A minibinder and its interface with an N-acetyltransferase

We start with a helical minibinder of 83 residues, resting against the loops and strands of its target, UDP-2-acetamido-3-amino-2,3-dideoxy-D-glucuronate N-acetyltransferase. Every structure and binding outcome here is computed, and none has been measured.

The target sequence is: MIRIHPTADVSPRAVIGEGTSIWHQCQVREGAHIGEQCILGKNVYVDFDVQIGSRVKIQNNCSVYHGATLEDGVFLGPHVVLTNDLYPRAINPDGSLKGNDDWEVGPVRICYGAAVGARSVILPGVTVGRFALVGAGAVVTRDVPDHGIVVGCPARLIGYACACGHRLQPDEAGVLACPRCGTAYPGLPLEGE

The starting design is: GSSEMQEDKREGAEWAINEYEEGGGDKGEILALLLMASVEEIVRVLIERGDKELLRASLEVLREYPDVEEFEEPIRMIEEYLN

Predicted structure:
Amino acid sequence: MIRIHPTADVSPRAVIGEGTSIWHQCQVREGAHIGEQCILGKNVYVDFDVQIGSRVKIQNNCSVYHGATLEDGVFLGPHVVLTNDLYPRAINPDGSLKGNDDWEVGPVRICYGAAVGARSVILPGVTVGRFALVGAGAVVTRDVPDHGIVVGCPARLIGYACACGHRLQPDEAGVLACPRCGTAYPGLPLEGE
Amino acid sequence: GSSEMQEDKREGAEWAINEYEEGGGDKGEILALLLMASVEEIVRVLIERGDKELLRASLEVLREYPDVEEFEEPIRMIEEYLN
Repeated sequence: MIRIHPTADVSPRAVIGEGTSIWHQCQVREGAHIGEQCILGKNVYVDFDVQIGSRVKIQNNCSVYHGATLEDGVFLGPHVVLTNDLYPRAINPDGSLKGNDDWEVGPVRICYGAAVGARSVILPGVTVGRFALVGAGAVVTRDVPDHGIVVGCPARLIGYACACGHRLQPDEAGVLACPRCGTAYPGLPLEGE
Repeated sequence: GSSEMQEDKREGAEWAINEYEEGGGDKGEILALLLMASVEEIVRVLIERGDKELLRASLEVLREYPDVEEFEEPIRMIEEYLN
């Protein structure tokens, strides 16, 4: 069952998957694709042609602008903004208003299972890796590696997280592993690489 | 006095704490809790609730990251409260 609150403005040309809930005052533009079992909190903006997978949670007041892709299992905390204008200005150098052909999209990708903390800004062209954790209030100016934990403005890597959310630590062989579930990540670099 | 932005930070903190508690309150997930909303506001809400156990656990986690400036004030707040 798809649940769309009456105050939400969902384009008839958007595709909404089964089990998805779209709450108060959301806007979902034409051509947007939202998969199954997603939850969009109030006042979420989903721009045209945006691609959102399944089991995605987007908390209140997020903006998901054109060019963005959210893979399955992504979590966006409240007030997250995914920006897309590589060289933002309202006007061309000659003073004329920029039109649709006068700016460049820097697509943002939030990969499978990644979580982005409240009030973060993701700059154009950034990829946030699988199961990465972006700390609240971060301004993410560079790609975040898979499982990476980043914080701050500009965001910087402070460690790696397990898919379960626990911080990874080196085991006796020097391989990053989860102390809770035992999962090892031999491809991840030591010491915040 | 709080601004609208301060009220939004508090809402995020309360939301993050509630998600943590609904997920079973696993101590290994405290870093995830502290990263999902304003750390300072999370600490403020926990102090208002008198949750000393979670505050002590949070303090231990925060102290693992001495290079993270955003954690300095939260640490000071917890230390003063627990004295």

The binder's first helix lays D8, K9 and W15 against target loops. Its second helix presents L35 and M36, whose backbones hydrogen-bond to those of the target's A136 and A118. Further along, binder Y65 and V68 lean on target I158, while binder D26 and E70 form salt bridges with target R180 and R156. Each step mutates the best binder so far, which I'll call the parent sequence.

We begin with W15E/L35H. W15 lies against the target's Q59, F75, G77 and P78, and L35 sits on target G135 beside its backbone bond. The predicted binding call is a loss. The variant has no reliable placement on the target. Both mutations replace hydrophobic side chains with polar ones, which may be the trouble, but this step cannot apportion the blame.

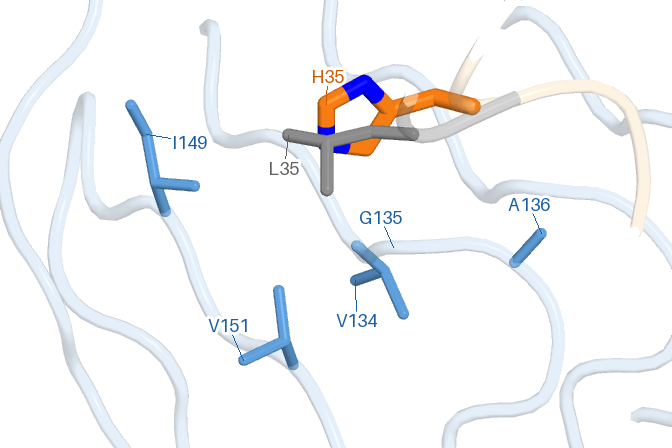
L35H near target G135, A136 and I149, with the old side chain gray, the new one orange and target residues blue. In every panel, a dashed line is a polar contact in that particular model; some don't hold up in repeat predictions, and the text doesn't count them.

Next is M36Q/Y65M. M36 nestles against target F75, A115 and G117, while Y65, in a loop, touches target I158 and hydrogen-bonds to R167. My read of the prediction is a probable loss in affinity. The pose is too uncertain to inspect. Glutamine may be too polar for methionine's nonpolar surroundings, and losing the ring at 65 could also matter.

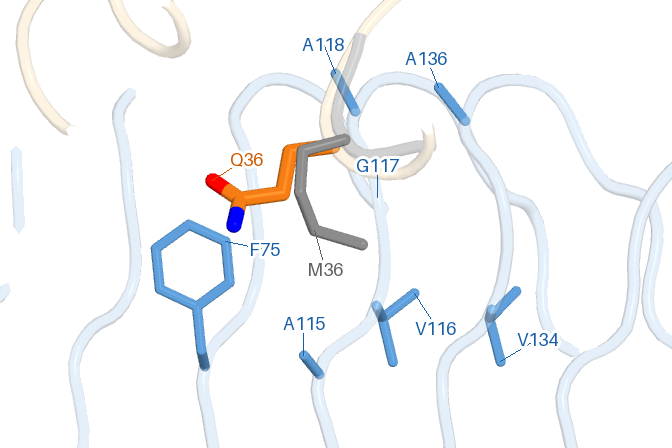
M36Q among target F75, A115, G117 and A118.

L35Q/V68M changes the leucine over target G135 and the loop valine on target I158. The modelled interaction loses strength against the parent sequence, and no dependable pose emerges. An amide at 35 may be costly to shield from water, although the longer side chain at 68 could contribute.

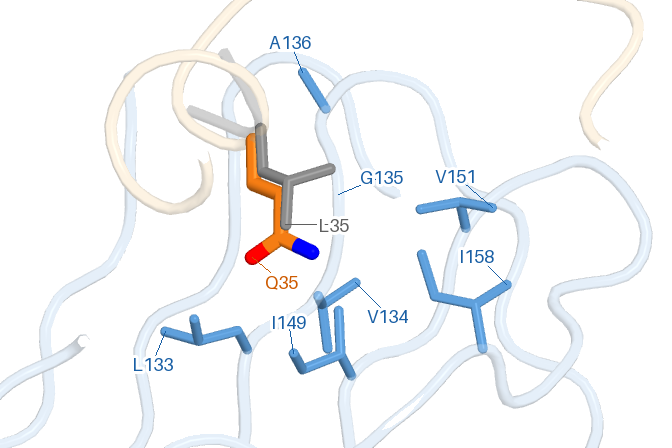
L35Q, laid onto the parent's pose, near target L133, G135 and A136.

Now take D8I, in the first helix, where the aspartate rests against target H79. The prediction classes this mutant as affinity-neutral. Isoleucine keeps that contact and reaches target R119, and binder M36 picks up target V116. Apparently the acid is dispensable, and extra contacts need not add up to a better design. We keep the parent.

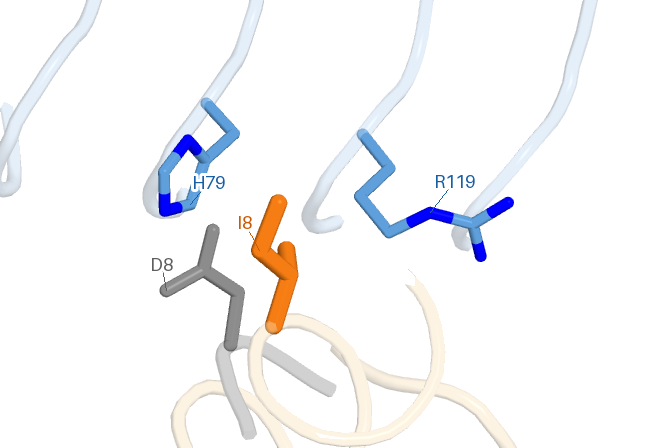
D8I beside target H79 and R119.

G28Y/A37V enlarges two small residues. G28, in the second helix, grazes target H166, and A37, in the following loop, brushes target A118 and A136. Relative to the parent sequence, the predicted interaction is weaker. The binder cannot be placed with confidence, so crowding by the added bulk is only a guess.

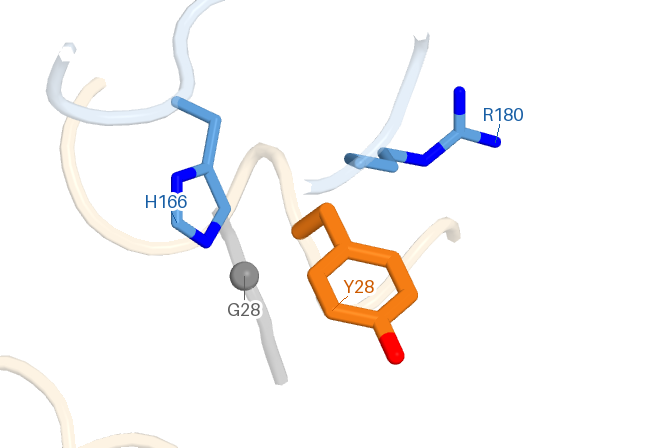
G28Y beside target H166 and R180.

W15L/A37V makes the same change near target A118 and A136, and also replaces the tryptophan spread over target Q59, F75, G77 and P78. The pair is predicted to be neutral for binding, and the parent stays. L15 has no consistent partner, while V37 touches as lightly as alanine did. The tryptophan may therefore contribute less than its size suggests. Valine's apparent harmlessness also turns suspicion toward G28Y in the previous step.

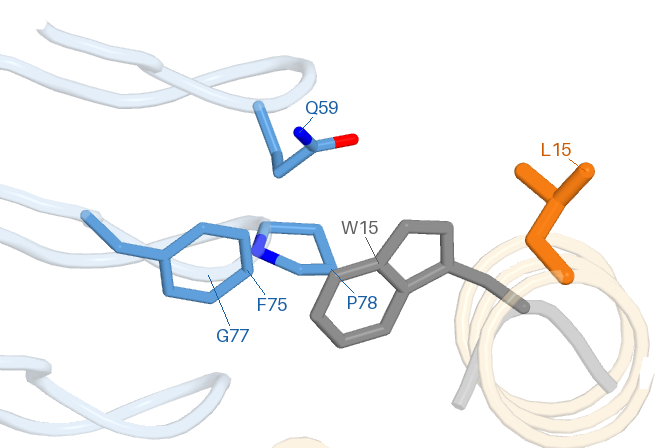
W15L with target Q59, F75, G77 and P78.

In K9Y/G28D, we replace a lysine lying against the like-charged target R119, and the glycine near target H166. The computed binding call is no change. Y9 rests on R119, and D28 forms a salt bridge with target R180. Elsewhere, binder M36 and E64 gain contacts with target V116 and R167, while binder D8 leaves target H79. The electrostatics look better, so the contacts don't explain the flat result. Neither mutation is kept.

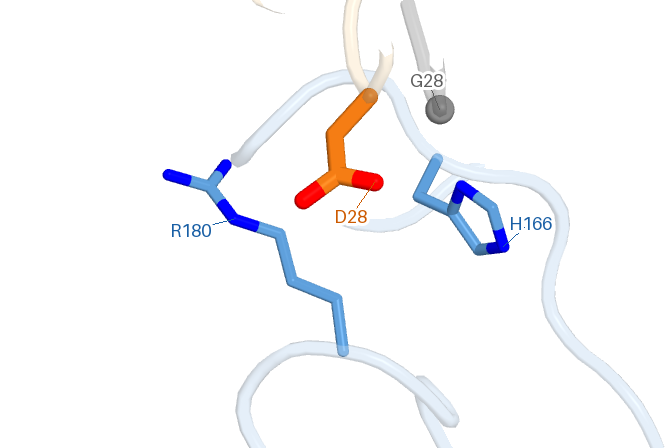
G28D near target H166 and R180.

Here is L35H alone, changing the leucine that covers target G135 and bonds through its backbone to A136. I read the prediction as a probable loss in affinity. There is no trustworthy pose, and we now know that this mutation suffices for a setback. Together with the glutamine variant, it suggests that position 35 needs a nonpolar side chain, perhaps to shelter the backbone hydrogen bond.

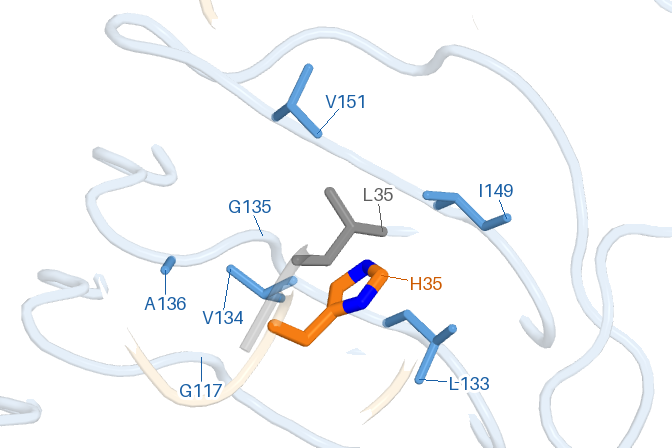
L35H among target L133, G135, A136, I149 and V151.

Y65F removes the hydroxyl from the tyrosine that lies against target I158 and R167 and hydrogen-bonds to the latter. The modelled interaction gains strength, and this variant becomes the parent sequence. F65 gives up the hydrogen bond, keeps both neighbors and adds target I149. Binder L31 now meets target L133, M36 meets V116, and E64 makes a backbone hydrogen bond with R167, although binder D8 and K9 lose their packing. A plain phenyl ring probably suits the target's isoleucines better than a ring with a polar tip.

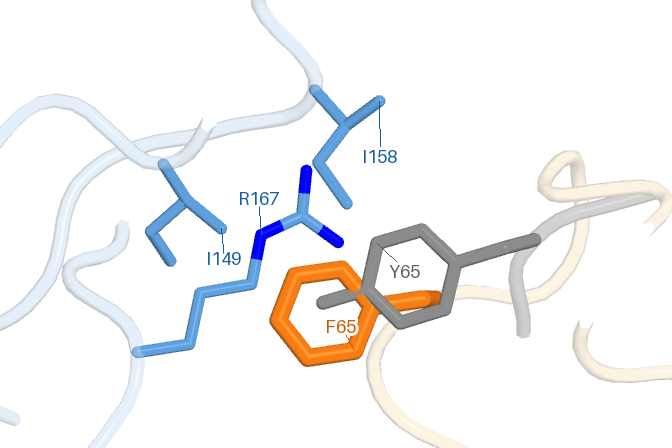
Y65F with target I149, I158 and R167.

On that background we try G28H. The glycine now only skims target C164, G165 and R180. The computed classification is affinity-neutral. H28 lies against R180 and hydrogen-bonds to it, and its backbone pairs with that of target H166. These bonds may merely replace ones made with water. The parent keeps its glycine.

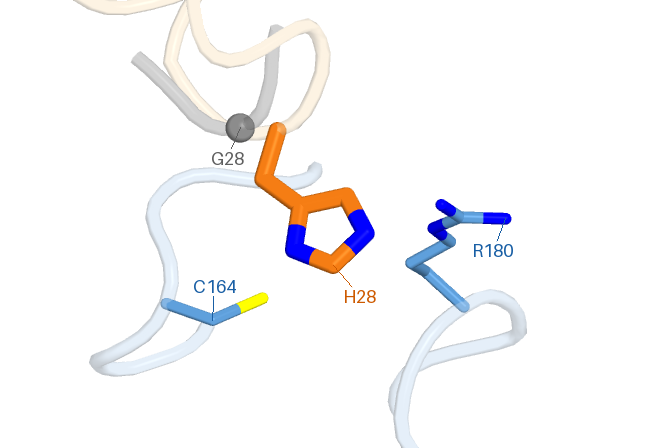
G28H near target C164 and R180.

G28Q/F65K changes that same lightly engaged glycine, along with the ring on target I149, I158 and R167. Relative to the parent sequence, it makes the predicted interaction far weaker, leaving no well-defined pose. I suspect the lysine, which would bring a positive charge to hydrophobic residues and an arginine, but the glutamine has not been tested separately.

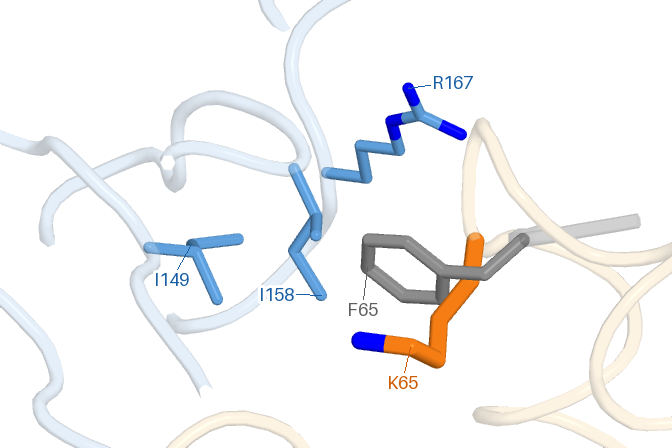
F65K, laid onto the parent's pose, with target I149, I158 and R167.

Consider L31Y, in the second helix, where leucine touches target L133. This mutation is predicted to be strongly unfavorable for binding. The model cannot settle on a placement. A plausible reading is that a space suited to leucine cannot accommodate a longer, rigid ring with a hydroxyl on its end.

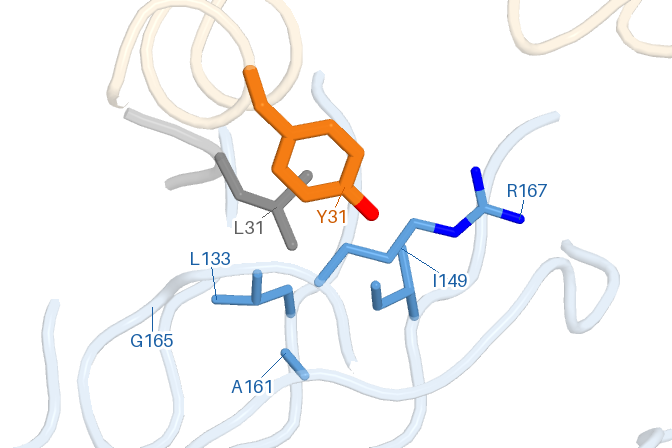
L31Y among target L133, I149, A161 and R167.

Now comes W15V/S38D. In this parent, W15 touches target Q59 and P78 and hydrogen-bonds to Q59, while the loop residue S38 just brushes target A136. The predicted binding call is a large gain, and both mutations are carried forward. V15 still touches Q59 and P78, without the hydrogen bond, and D38 remains on the fringe. Binder D8 regains target H79, E11 hydrogen-bonds to target N60, and L31 reaches target R167. A compact valine may let the first helix seat better, or aspartate may steady its loop. Neither is isolated, and the local contacts don't explain the size of the gain.

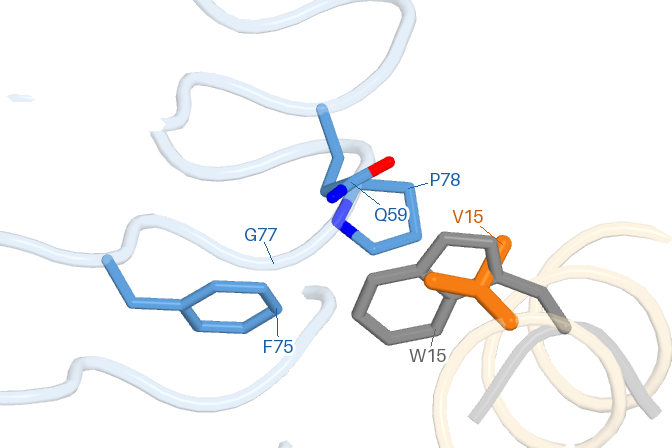
W15V with target Q59, F75, G77 and P78.

L31F returns to the leucine that now contacts target L133 and R167. My read on this prediction is a probable large loss in affinity. F31 keeps R167 but trades L133 for target I149, and binder F65 loses both I149 and I158. The new ring seems to displace its neighbor from the hydrophobic patch. Since tyrosine also fares badly here, aromatic bulk is a likelier problem than the hydroxyl alone.

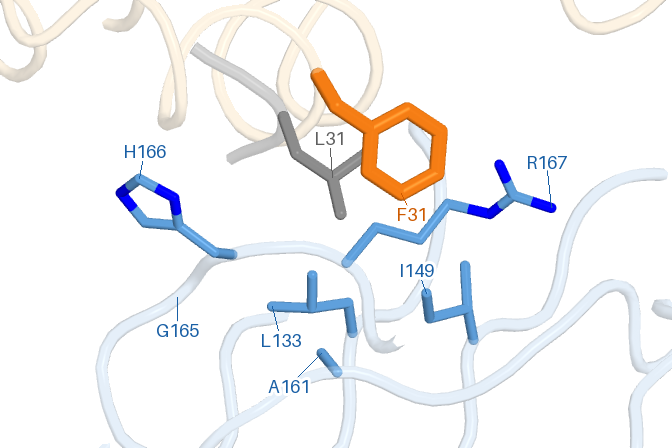
L31F among target L133, I149, H166 and R167.

L31D/M36D replaces that leucine on target L133 and R167, and the methionine against target F75, A115, V116 and G117. The modelled interaction loses a great deal of strength against the parent sequence. No convincing pose remains. Burying carboxylates against largely nonpolar surfaces is probably expensive, though we cannot say which costs more.

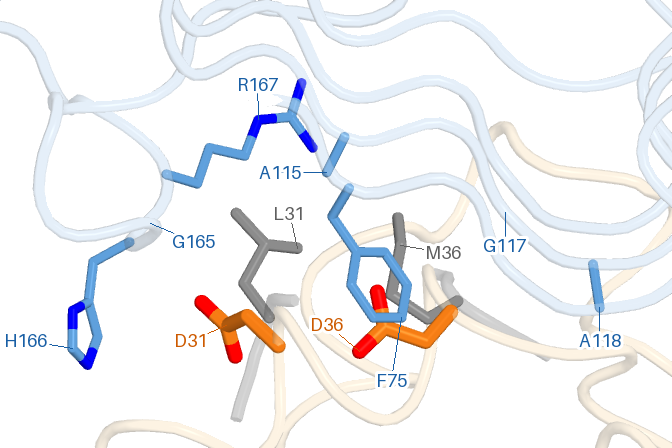
M36D and L31D with target F75, A115, G117, H166 and R167.

With D8L/K27E, we change the aspartate on target H79 and a second-helix lysine that hardly reaches target H166 and R180. The prediction classes this mutant as affinity-enhancing, and it becomes the parent sequence. L8 stays on H79, while E27 lies against H166 and forms a salt bridge with R180, which binder D26 relinquishes. Binder M5 and E64 gain packing against target R119 and R167. Binder K9's charge is no longer close to R119, and E11 loses its bond to target N60. Reversing the charge near an arginine is an appealing explanation, especially as D8I made little difference earlier, but the leucine may share the credit.

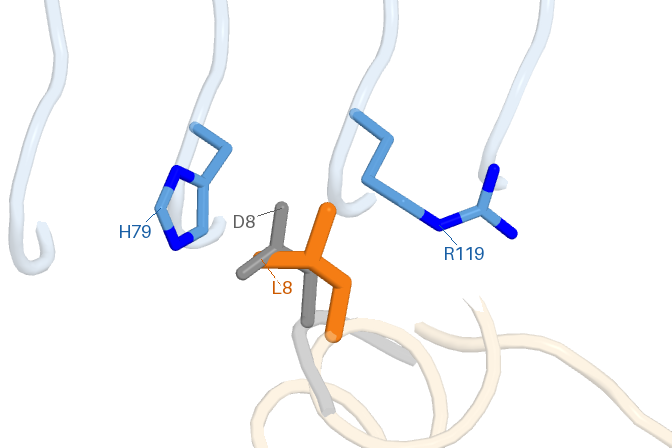
D8L beside target H79 and R119.

K9R/F71W alters the lysine against target R119 and a fifth-helix phenylalanine on target I158. Relative to the parent sequence, the computed interaction is weaker. R9 brings its positive charge close to R119, W71 keeps I158, and binder L35 gains target I149. Charge repulsion could be responsible, as could the larger ring, and neither mutation is kept.

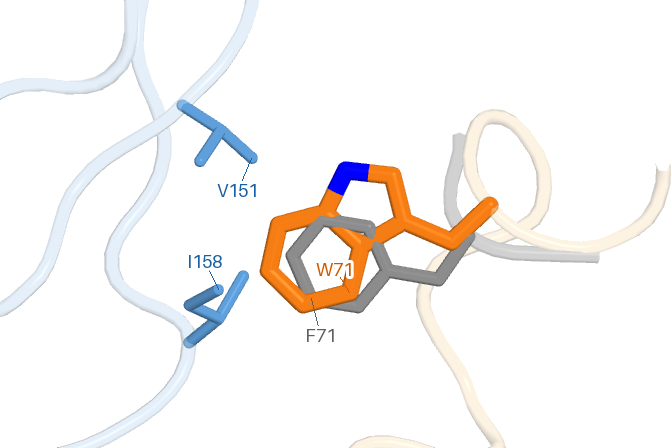
F71W near target V151 and I158.

The best design overall is therefore D8L/W15V/K27E/S38D/Y65F. It is predicted to bind far better than the start, with a confidently modelled interface.

Its sequence is: GSSEMQELKREGAEVAINEYEEGGGDEGEILALLLMADVEEIVRVLIERGDKELLRASLEVLREFPDVEEFEEPIRMIEEYLN

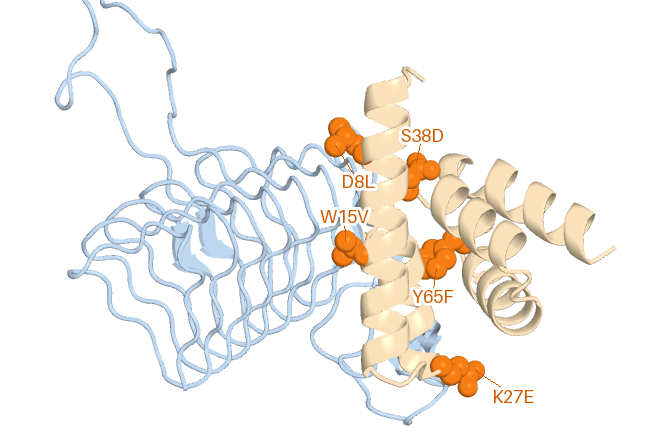
The final complex, with the target pale blue, the binder pale orange and side chains that differ from the start as orange spheres.

So what does this target want from a binder? The predictions favor a hydrophobic center built from binder positions 31, 35, 36 and 65. That means leucines at 31 and 35 against target L133, methionine at 36 beside target F75, and phenylalanine at 65 on target I149 and I158, supported by binder V68 and F71. The backbones at 35 and 36 should stay paired with target A136 and A118.

Around that center, the favored design sets acids opposite the target's basic residues: binder E27 with R180, E19 with K57, and E70 with R156, though the latter two acids are never varied. Valine at 15 is favored together with aspartate at 38, and leucine at 8 together with glutamate at 27. The predictions argue against aromatic rings at 31 and polar side chains at 35. On the less direct evidence of paired mutations, they also discourage charge at 31 or 65, polar residues at 36, and arginine at 9 facing target R119. Added polar contacts at 28 bring no predicted benefit, so look first to the size and chemistry of the side chains at the center.